Substitutions in a minibinder against a Tissierellia ATP-binding protein

The target was an ATP-binding protein from Tissierellia, possibly a single domain of it.

Target sequence: MLNFIVGPSGSGKTKWLIDEANKDKKSGNGNIVFIDCDDSHIFSLDHDVRLVNAKDYGITSLDKLFGFIFGIVSMDYDVEKIYIDGIYSVIEINCDMLCKFKDDVDAYCKKHNLKVFMGIDIPREKLCKHAIESSIELKVE

Starting binder sequence: GLDEEIREAYERALELLEIGEERGIDNAKRYAQILRDSLFFVKAAEYYERAMGSEEAREFVIEIKRGEVKRLERIAEGLEREIEEAERQ

Computed backbone of the complex, before any changes:
């Protein structure tokens, strides 16, 4: 399933994604891929997490992002989790595009026992119902 | 072709990483991580292209390969700078 990490700028979305990726790697579970758009935070990731910078690879649409995810999992069935941070800085995304992307990814996740976690800057209440049900809302205090 | 360009850029960056490790550069682990993962994502794009067979998928693979060459060249440049700085200290 694709799960959205929602919250305002500064709510800790990046920290949540990094912490979860590192926790999963310590548990010894399968291969983990982290898709990032800002190399400045990479020192916090476990060295065994596969890191890609989406800007380097011209991932400028959700269709390209889905194709990239498809290629990753098709090449290595041991990939169990993909974390996606900051993609909204390189892809202009609206709610309809995001909900279609979730449908496409969810169908693929079920076949491949894959979990995907994606930080977004769209408010939770603007998402379609099934996207809201698969969202984790972070709050700044 | 692009595949040969990627191989040449990768081998150059790896050679510089080995030199940098011997010289004690601060960011050796970071560069090693980047190089470790260099070809994994190119191969992922190739699997997508083979599965879809579309012109858009073929263009995507080309974009990723061009990006990888430039990325590896930037990594080599960064390594050269760090090696030079280590030699001055």
């Amino acid at each position: 399933m694709l799960n959205f990490i929602v919250g305002p700028s500064g709510s800790g979305k990046t920290k949540w994604l990094i912490d979860e990726a590192n926790k999963d790697k310590k548990s010894g579970n399968g291969n983990i891929v982290f898709i990032d758009c800002d190399d400045s935070h990479i020192f916090s990731l476990d060295h065994d997490v596969r890191l890609v910078n989406a800007k380097d690879y011209g991932i400028t649409s959700l269709d390209k992002l889905f194709g990239f995810i498809f290629g990753i999992v098709s090449m290595d069935y041991d990939v169990e989790k993909i974390y996606i941070d900051g993609i909204y800085s390189v892809i202009e995304i609206n709610c309809d595009m995001l909900c279609k992307f979730k449908d496409d990814v969810d169908a693929y996740c079920k076949k491949h026992n894959l979990k995907v976690f994606m930080g977004i800057d769209i408010p939770r209440e603007k998402l379609c119902k099934h996207a809201i049900e698969s969202s984790i809302e972070l709050k700044v205090e | 072709g692009l595949d040969e360009e990627i191989r040449e850029a990768y081998e150059r960056a790896l050679e510089l990483l080995e030199i940098g490790e011997e010289r004690g550069i601060d960011n050796a682990k970071r560069y090693a991580q980047i190089l470790r993962d260099s070809l994994f994502f190119v191969k992922a794009a190739e699997y997508y292209e083979r599965a879809m067979g579309s012109e858009e998928a073929r263009e995507f693979v080309i974009e990723i390969k061009r990006g990888e060459v430039k990325r590896l060249e930037r990594i080599a440049e960064g390594l050269e700078r760090e090696i030079e700085e280590a030699e001055r200290q």

All structures and binding effects described here were predicted by computation, and none was measured.

Step 1. Changing binder glutamine 33 to arginine and phenylalanine 40 to valine, both in helix 2, gave about the same predicted affinity as the starting baseline. Gln33 had only grazed the target, whereas Arg33 hydrogen-bonded to the target backbone at Ile42, Leu45, Asp46 and Val49. Val40 kept the phenylalanine's packing on target Arg50 and Met75 but lost Ile72 and Asp76. A gain and a loss may have cancelled, and neither substitution was kept.

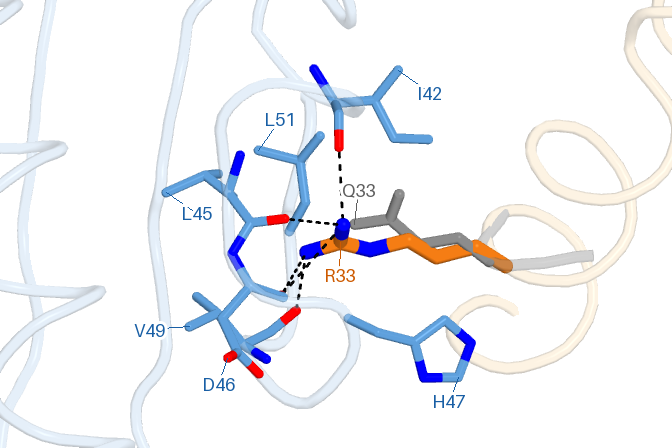
Binder glutamine 33 (gray) to arginine (orange), with target residues including Ile42, Leu45, Asp46 and Val49 in blue. In every panel, a dashed line is a polar contact in that particular model; the text goes by what most predictions agree on, which may be fewer bonds.

Step 2. The asparagine 27 to histidine variant of the binder gained predicted affinity. This loop position went from brushing target Phe43 to packing against it, and binder Gln33 settled onto target His47. The flat histidine ring probably offered the aromatic Phe43 a better surface than a small amide did. This variant became the baseline.

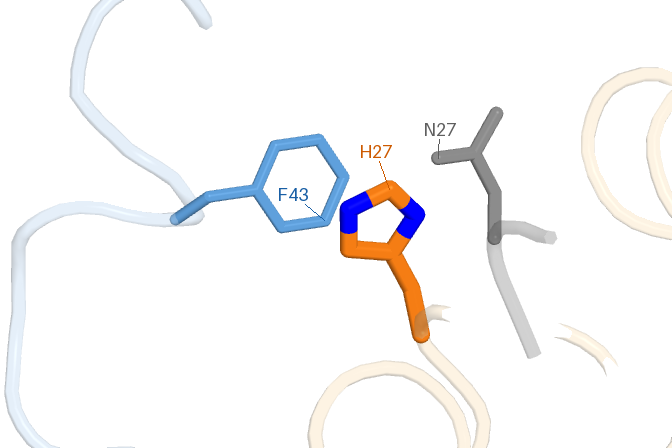
Binder asparagine 27 to histidine, beside target Phe43.

Step 3. With isoleucine 34 to tyrosine and phenylalanine 41 to asparagine, both in helix 2, the binder was predicted to be looser than the baseline. No reliable bound structure emerged. Binder Ile34 had rested on target Ile42, and binder Phe41 had filled a largely hydrophobic site including target Val52, Tyr57, Phe68 and Ile72. A small polar amide would suit that site poorly, though the bulkier tyrosine may also have interfered. Both were discarded.

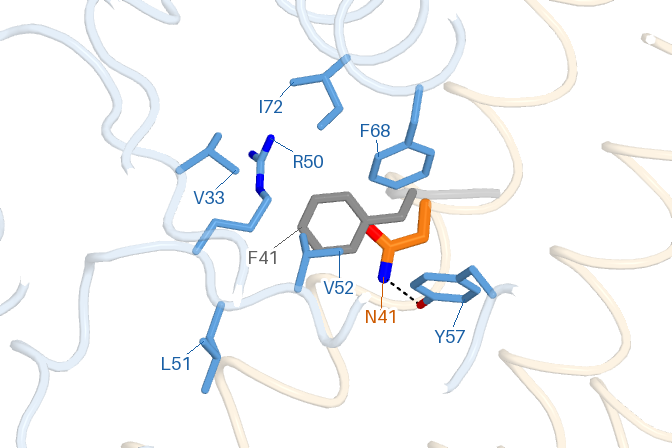
Binder phenylalanine 41 to asparagine, with target residues including Val52, Tyr57, Phe68 and Ile72.

Step 4. Introducing lysine 29 to proline, isoleucine 64 to valine and glycine 78 to methionine raised predicted binding. In helix 2, binder Pro29 packed on target His47 as the lysine had. In helix 3, Val64 kept target Tyr57 but lost Phe68, while Met78 reached target Ile42 and Phe43, where glycine had made no lasting contact. That added hydrophobic cover was a plausible cause, but the substitutions were not separated. All three entered the baseline.

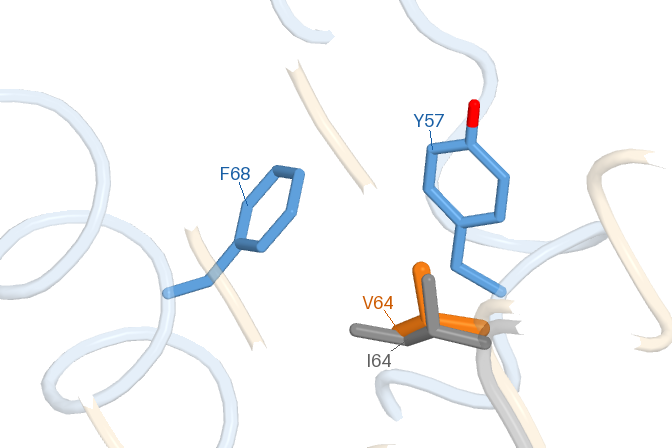
Binder isoleucine 64 to valine, with target Tyr57 and Phe68.

Step 5. Given arginine 50 to alanine and glycine 67 to alanine, the binder was expected to surpass the baseline by a wide margin. Binder position 50, in helix 2, had no stable target contact either way. In helix 3, Ala67 packed on target Asp56 and Tyr57, which glycine had scarcely reached. Binder Phe60 and Glu63 also closed onto that tyrosine, and binder Asp37 gained a hydrogen bond to the backbone of target Leu51, although a few other contacts lapsed. The added methyl group may have filled a gap and steadied the helix, but its share of the gain was not isolated. Both alanines were carried forward.

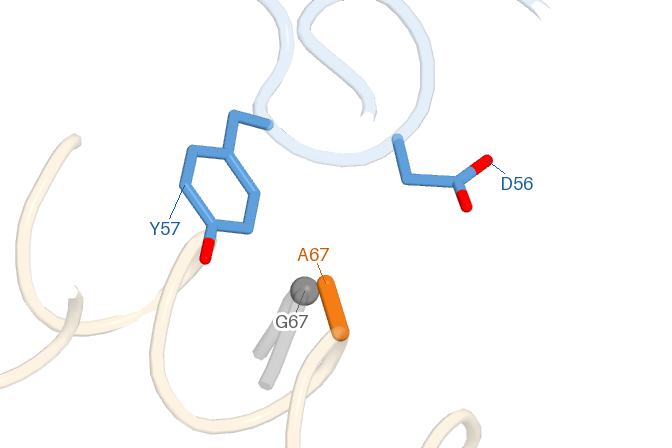
Binder glycine 67 to alanine, with target Asp56 and Tyr57.

Step 6. Modelled binding after arginine 23 to lysine, phenylalanine 41 to leucine and lysine 43 to arginine was sharply reduced. Binder position 23, in helix 1, stayed clear of the target, and Arg43 in helix 2 packed on target Met75 as lysine had. Leu41 held the hydrophobic core of its site but no longer reached target Val33, Arg50 or Leu51, suggesting that it was too small. The binder also lost Asp37's backbone hydrogen bond and the packing of Phe60 and Glu63 on target Tyr57. The baseline stood.

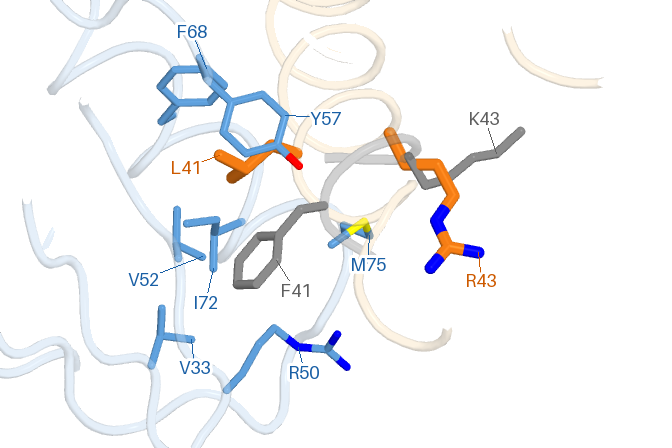
Binder phenylalanine 41 to leucine and lysine 43 to arginine, with target residues including Val52, Phe68, Ile72 and Met75.

Step 7. The variant carrying lysine 43 to arginine and methionine 52 to serine showed a large loss in predicted affinity. Binder Arg43 still lay on target Met75, and neither residue at binder position 52, also in helix 2, held a target contact. As in step 6, the Asp37 hydrogen bond and the Phe60 and Glu63 contacts with target Tyr57 disappeared. The substituted residues' own contacts did not explain this, and the pair was dropped.

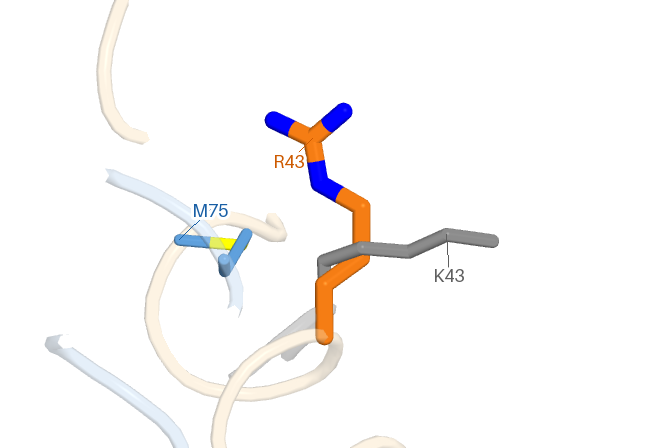
Binder lysine 43 to arginine, beside target Met75.

Step 8. The variant with arginine 36 to glutamate, lysine 43 to arginine and tyrosine 47 to valine, all in helix 2, lost predicted affinity. Binder position 36 only skimmed target Arg50 with either charge, so no salt bridge resulted, and Arg43 stayed on target Met75. Binder Val47 kept Met75 but gave up target Ser74, which the longer tyrosine had covered. That smaller footprint may have contributed. None was retained.

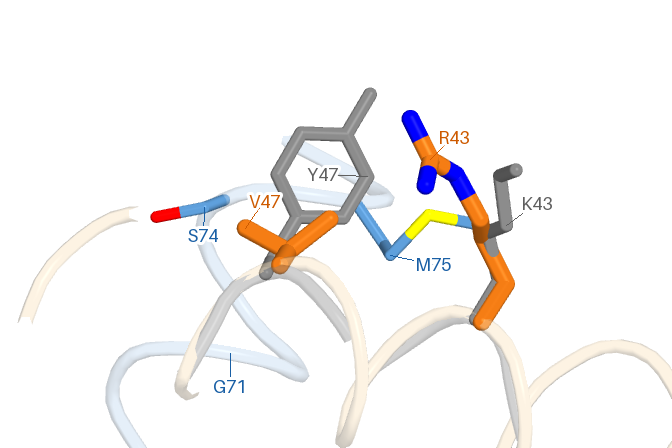
Binder tyrosine 47 to valine and lysine 43 to arginine, with target Gly71, Ser74 and Met75.

Step 9. When lysine 43 to arginine was evaluated alone, the binder was predicted to be far looser than the baseline. Packing on target Met75 persisted. Binder Glu63 gained a salt bridge to target Lys64, but it and Phe60 left target Tyr57, and binder Asp37 lost its backbone hydrogen bond. The broader guanidinium group may have nudged the binder out of place, although the local contact did not show how. This substitution could thus have accounted for the losses in steps 6 to 8, and lysine was kept.

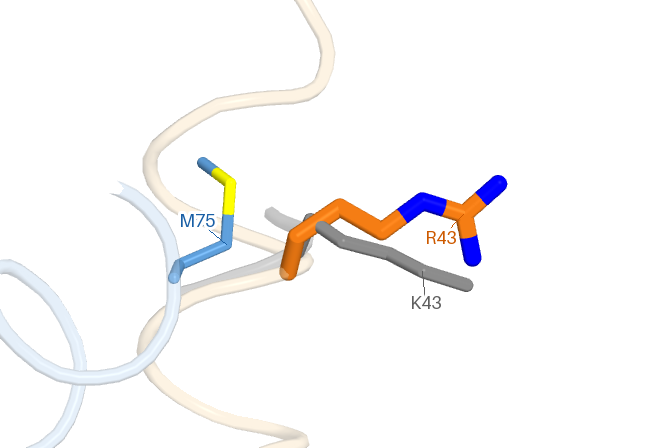
Binder lysine 43 to arginine, with target Met75.

Step 10. Introducing tyrosine 10 to arginine and glutamine 33 to arginine greatly lowered predicted binding. Binder position 10, in helix 1, had no lasting target contact. Arg33 formed the backbone hydrogen bonds seen in step 1, but binder His27 came off target Phe43, Pro29 came off target His47, and Arg30 lost its bond to the target Ile42 backbone. The new arginine may have competed with Arg30 for that backbone, though an effect of position 10 on the fold was also possible. Neither was adopted.

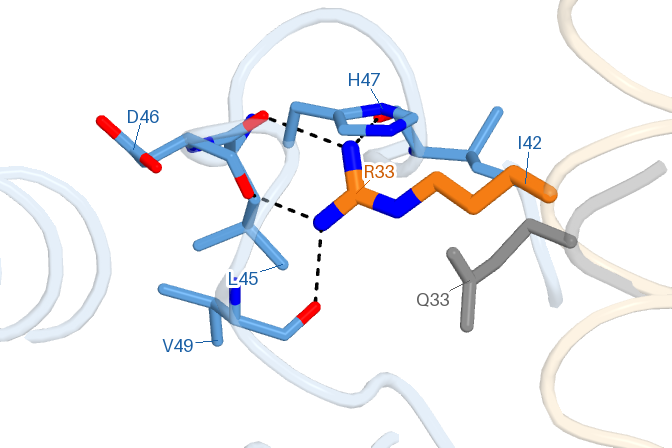
Binder glutamine 33 to arginine, with the old binder laid onto the new pose, beside target Ile42, Leu45, Asp46, His47 and Val49.

Step 11. Given glutamate 8 to arginine, phenylalanine 41 to leucine and tyrosine 47 to valine, the variant was expected to fall far short of the baseline. Binder position 8, in helix 1, made no steady contact. Leu41 again lost target Val33, Arg50 and Leu51, and Val47 lost target Ser74. The Asp37 hydrogen bond and some packing on target Tyr57 also went. Shrinking two interface aromatics probably loosened the fit, and the baseline was unchanged.

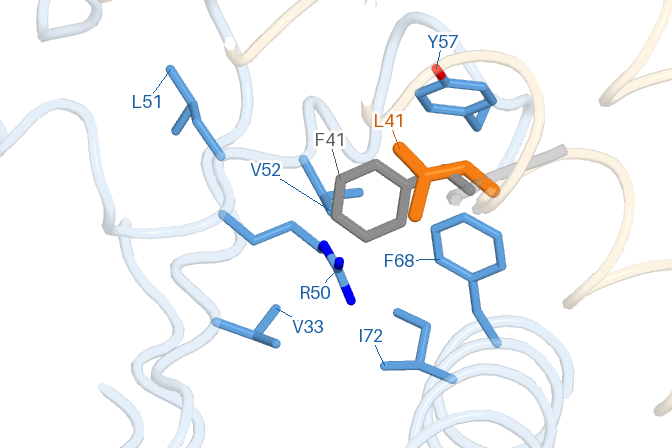
Binder phenylalanine 41 to leucine, with target residues including Val33, Arg50, Leu51 and Phe68.

Step 12. After glutamine 33 to arginine, lysine 43 to arginine and glutamate 63 to asparagine, computed binding was much weaker. Binder Arg33 bonded to the target backbone, while binder Arg30 lost its bond to target Val49. In helix 3, the shorter Asn63 only grazed target Tyr57, on which glutamate had packed. Since Arg43, still on target Met75, had been costly by itself, the other two could not be judged. All were set aside.

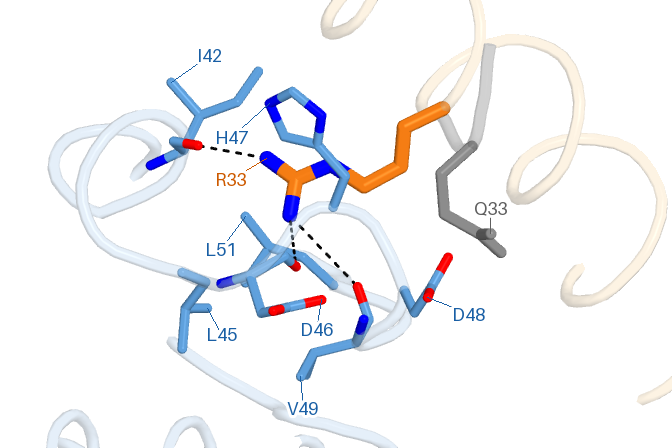
Binder glutamine 33 to arginine, with target residues including Ile42, Asp46, His47 and Val49.

Step 13. The combination of histidine 27 to leucine, tyrosine 31 to arginine and aspartate 37 to glutamate gave a steep drop in predicted affinity. The complex could not be modelled with confidence. Binder His27 and Tyr31 had both packed on target Phe43, and binder Asp37 had paired a salt bridge to target Arg50 with its bond to the Leu51 backbone. Removing both rings or lengthening the acid could each have been responsible. The variant was rejected.

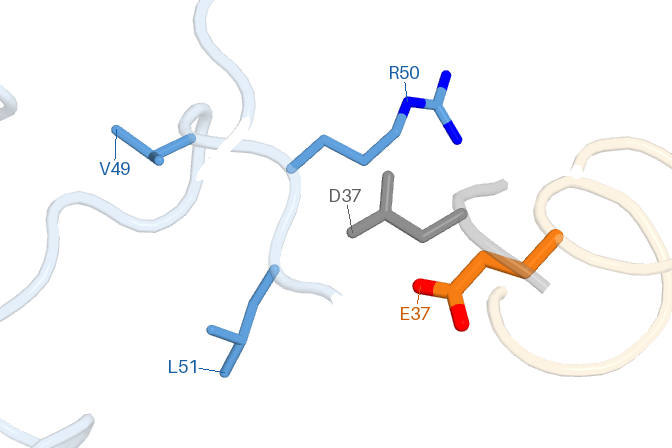
Binder aspartate 37 to glutamate, with target Val49, Arg50 and Leu51.

Step 14. The variant with glutamine 33 to arginine and tyrosine 47 to valine lost a great deal of predicted affinity. Binder Arg33 made its backbone bonds, and Val47 this time touched target Gly71, Ser74 and Met75, so local contacts did not explain the loss. Helix 3 may have been seated less well, since binder Phe60 and Glu63 left target Tyr57 and binder Arg71 lost its bond to the target Leu51 backbone. Neither substitution was kept.

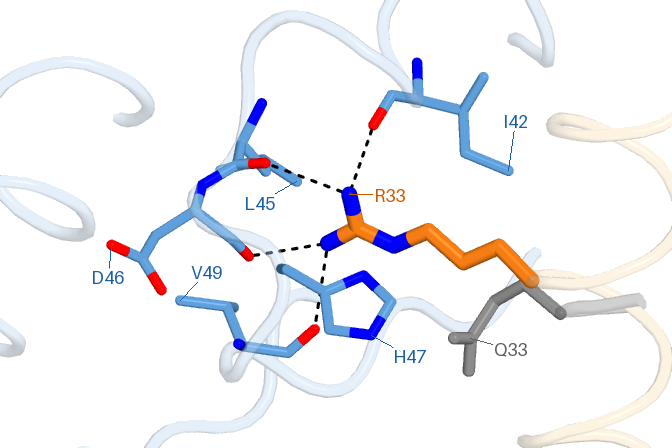
Binder glutamine 33 to arginine, with the old binder laid onto the new pose, near target Ile42, Asp46, His47 and Val49.

Step 15. With glutamine 33 to arginine and phenylalanine 41 to leucine, the binder was modelled as much looser than the baseline. Its position on the target shifted, and binder Leu41 retained only target Val52, Tyr57 and Phe68. Arg33 again bound the target backbone, while binder His27, Pro29 and Arg30 lost contacts as in step 10. Both ends of this stretch appeared to be disturbed, and the pair was discarded.

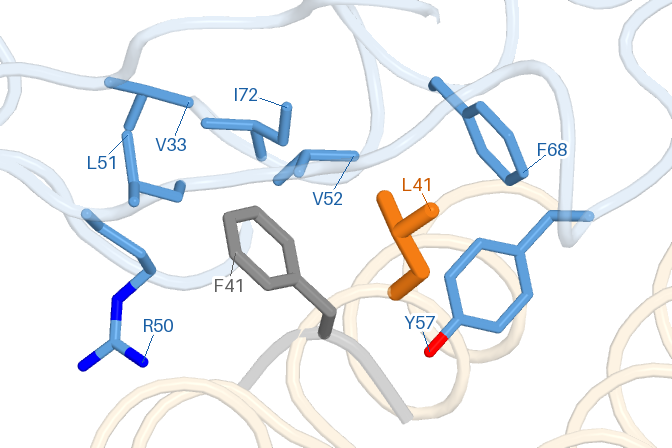
Binder phenylalanine 41 to leucine, with target residues including Val52, Tyr57, Phe68 and Ile72.

Step 16. Introducing glutamine 33 to arginine with lysine 43 to arginine cut predicted binding severely. Binder Arg43 remained on target Met75, and Arg33's backbone bonds once more came with lost contacts at binder His27, Pro29 and Arg30. The recurrence suggested that those bonds displaced existing interactions, although Arg43 alone could have explained the outcome. The baseline remained.

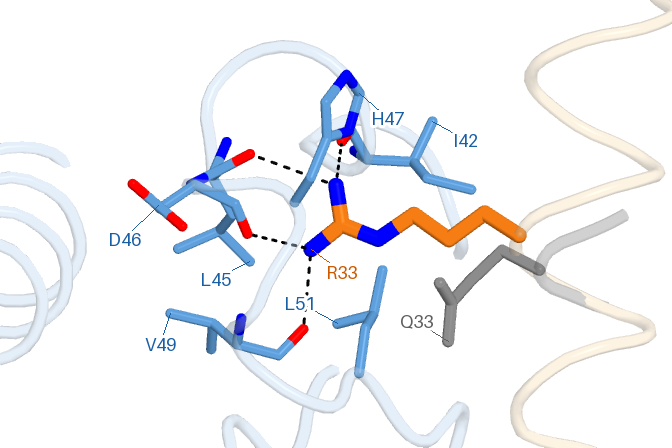
Binder glutamine 33 to arginine, with the old binder laid onto the new pose, alongside target residues including Ile42, Leu45, His47 and Val49.

Step 17. Given phenylalanine 40 to isoleucine alone, the variant was expected to trail the baseline by a large margin. Binder Phe40 had spanned target Arg50, Ile72, Met75 and Asp76, whereas isoleucine merely brushed Arg50. Neighbouring binder Phe41 and Asp37 lost contacts too. This baseline seemed to need the ring's reach, so phenylalanine stayed. Valine had been tolerated in step 1, but on an earlier design and alongside Arg33.

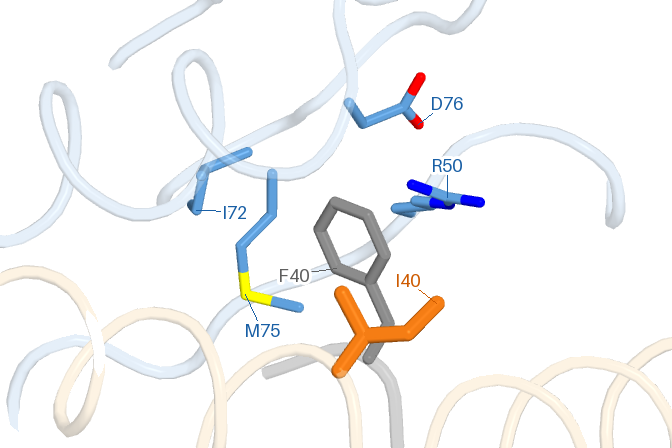
Binder phenylalanine 40 to isoleucine, with target Arg50, Ile72, Met75 and Asp76.

Step 18. Predicted binding after histidine 27 to tryptophan and phenylalanine 40 to asparagine fell heavily. No dependable pose was obtained. Asparagine was probably too short and polar to replace binder Phe40 over target Ile72 and Met75, and tryptophan may have crowded target Phe43. Their effects could not be separated, and both were dropped.

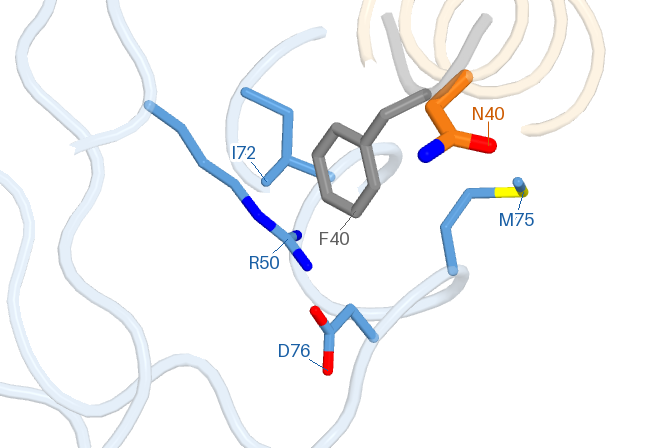
Binder phenylalanine 40 to asparagine, with target Arg50, Ile72, Met75 and Asp76.

Step 19. The variant with phenylalanine 41 to glutamine, lysine 43 to tyrosine and alanine 44 to arginine showed a large predicted loss in affinity. Its placement on the target was uncertain. Binder Ala44 had sat close against target Gly71 and Ile72, probably leaving no room for arginine. Glutamine would have put a polar group in Phe41's hydrophobic site, and tyrosine replaced the lysine on target Met75. None was carried forward.

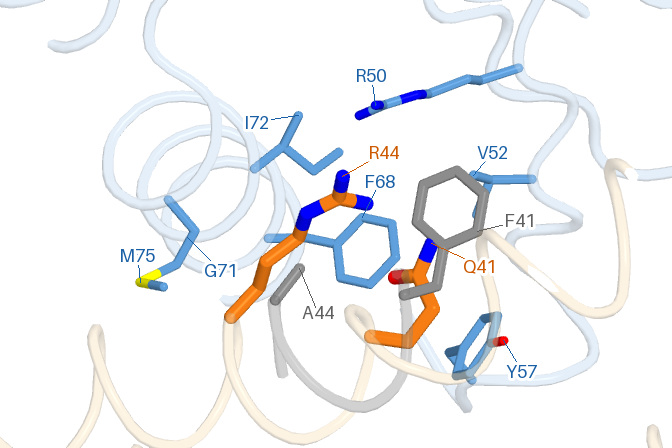
Binder phenylalanine 41 to glutamine and alanine 44 to arginine, with target residues including Tyr57, Phe68, Gly71 and Ile72.

The best design came from step 5 and carried His27, Pro29, Ala50, Val64, Ala67 and Met78. It had a confidently modelled interface and was predicted to bind far better than the starting binder.

Final binder sequence: GLDEEIREAYERALELLEIGEERGIDHAPRYAQILRDSLFFVKAAEYYEAAMGSEEAREFVIEVKRAEVKRLERIAEMLEREIEEAERQ

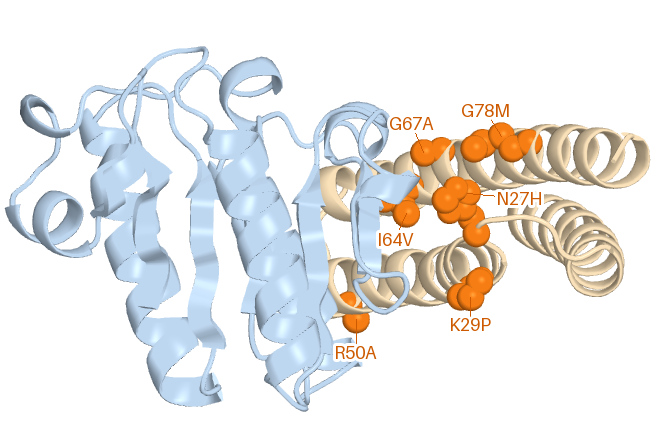
The final complex, with the target in pale blue, the binder in pale orange and side chains that differ from the start as orange spheres.

The predictions favored an aromatic centre on binder helix 2, with Phe41 among target Val52, Tyr57, Phe68 and Ile72, and Phe40 across target Arg50, Ile72 and Met75. Around it, the best design had a small Ala44 against target Gly71, Lys43 and Tyr47 on target Met75, and Asp37 engaging target Arg50 and the Leu51 backbone. On helix 3, the predictions favored close packing around target Tyr57 by binder Phe60, Glu63, Val64 and Ala67, with a hydrogen bond from Glu68. At the other edge, they favored covering target Phe43 with binder His27, Tyr31 and Met78, while binder Arg30 bonded to the nearby target backbone.

The clearest substitutions to avoid were arginine at binder position 43 and isoleucine at 40, each predicted to be very costly alone. Smaller or polar residues at 41, valine at 47, and arginine at 33 or 44 never featured in an improvement, but were tested only in combination. Overall, the predictions favored filling small gaps while preserving existing packing, and extra hydrogen bonds did not by themselves signal a better design.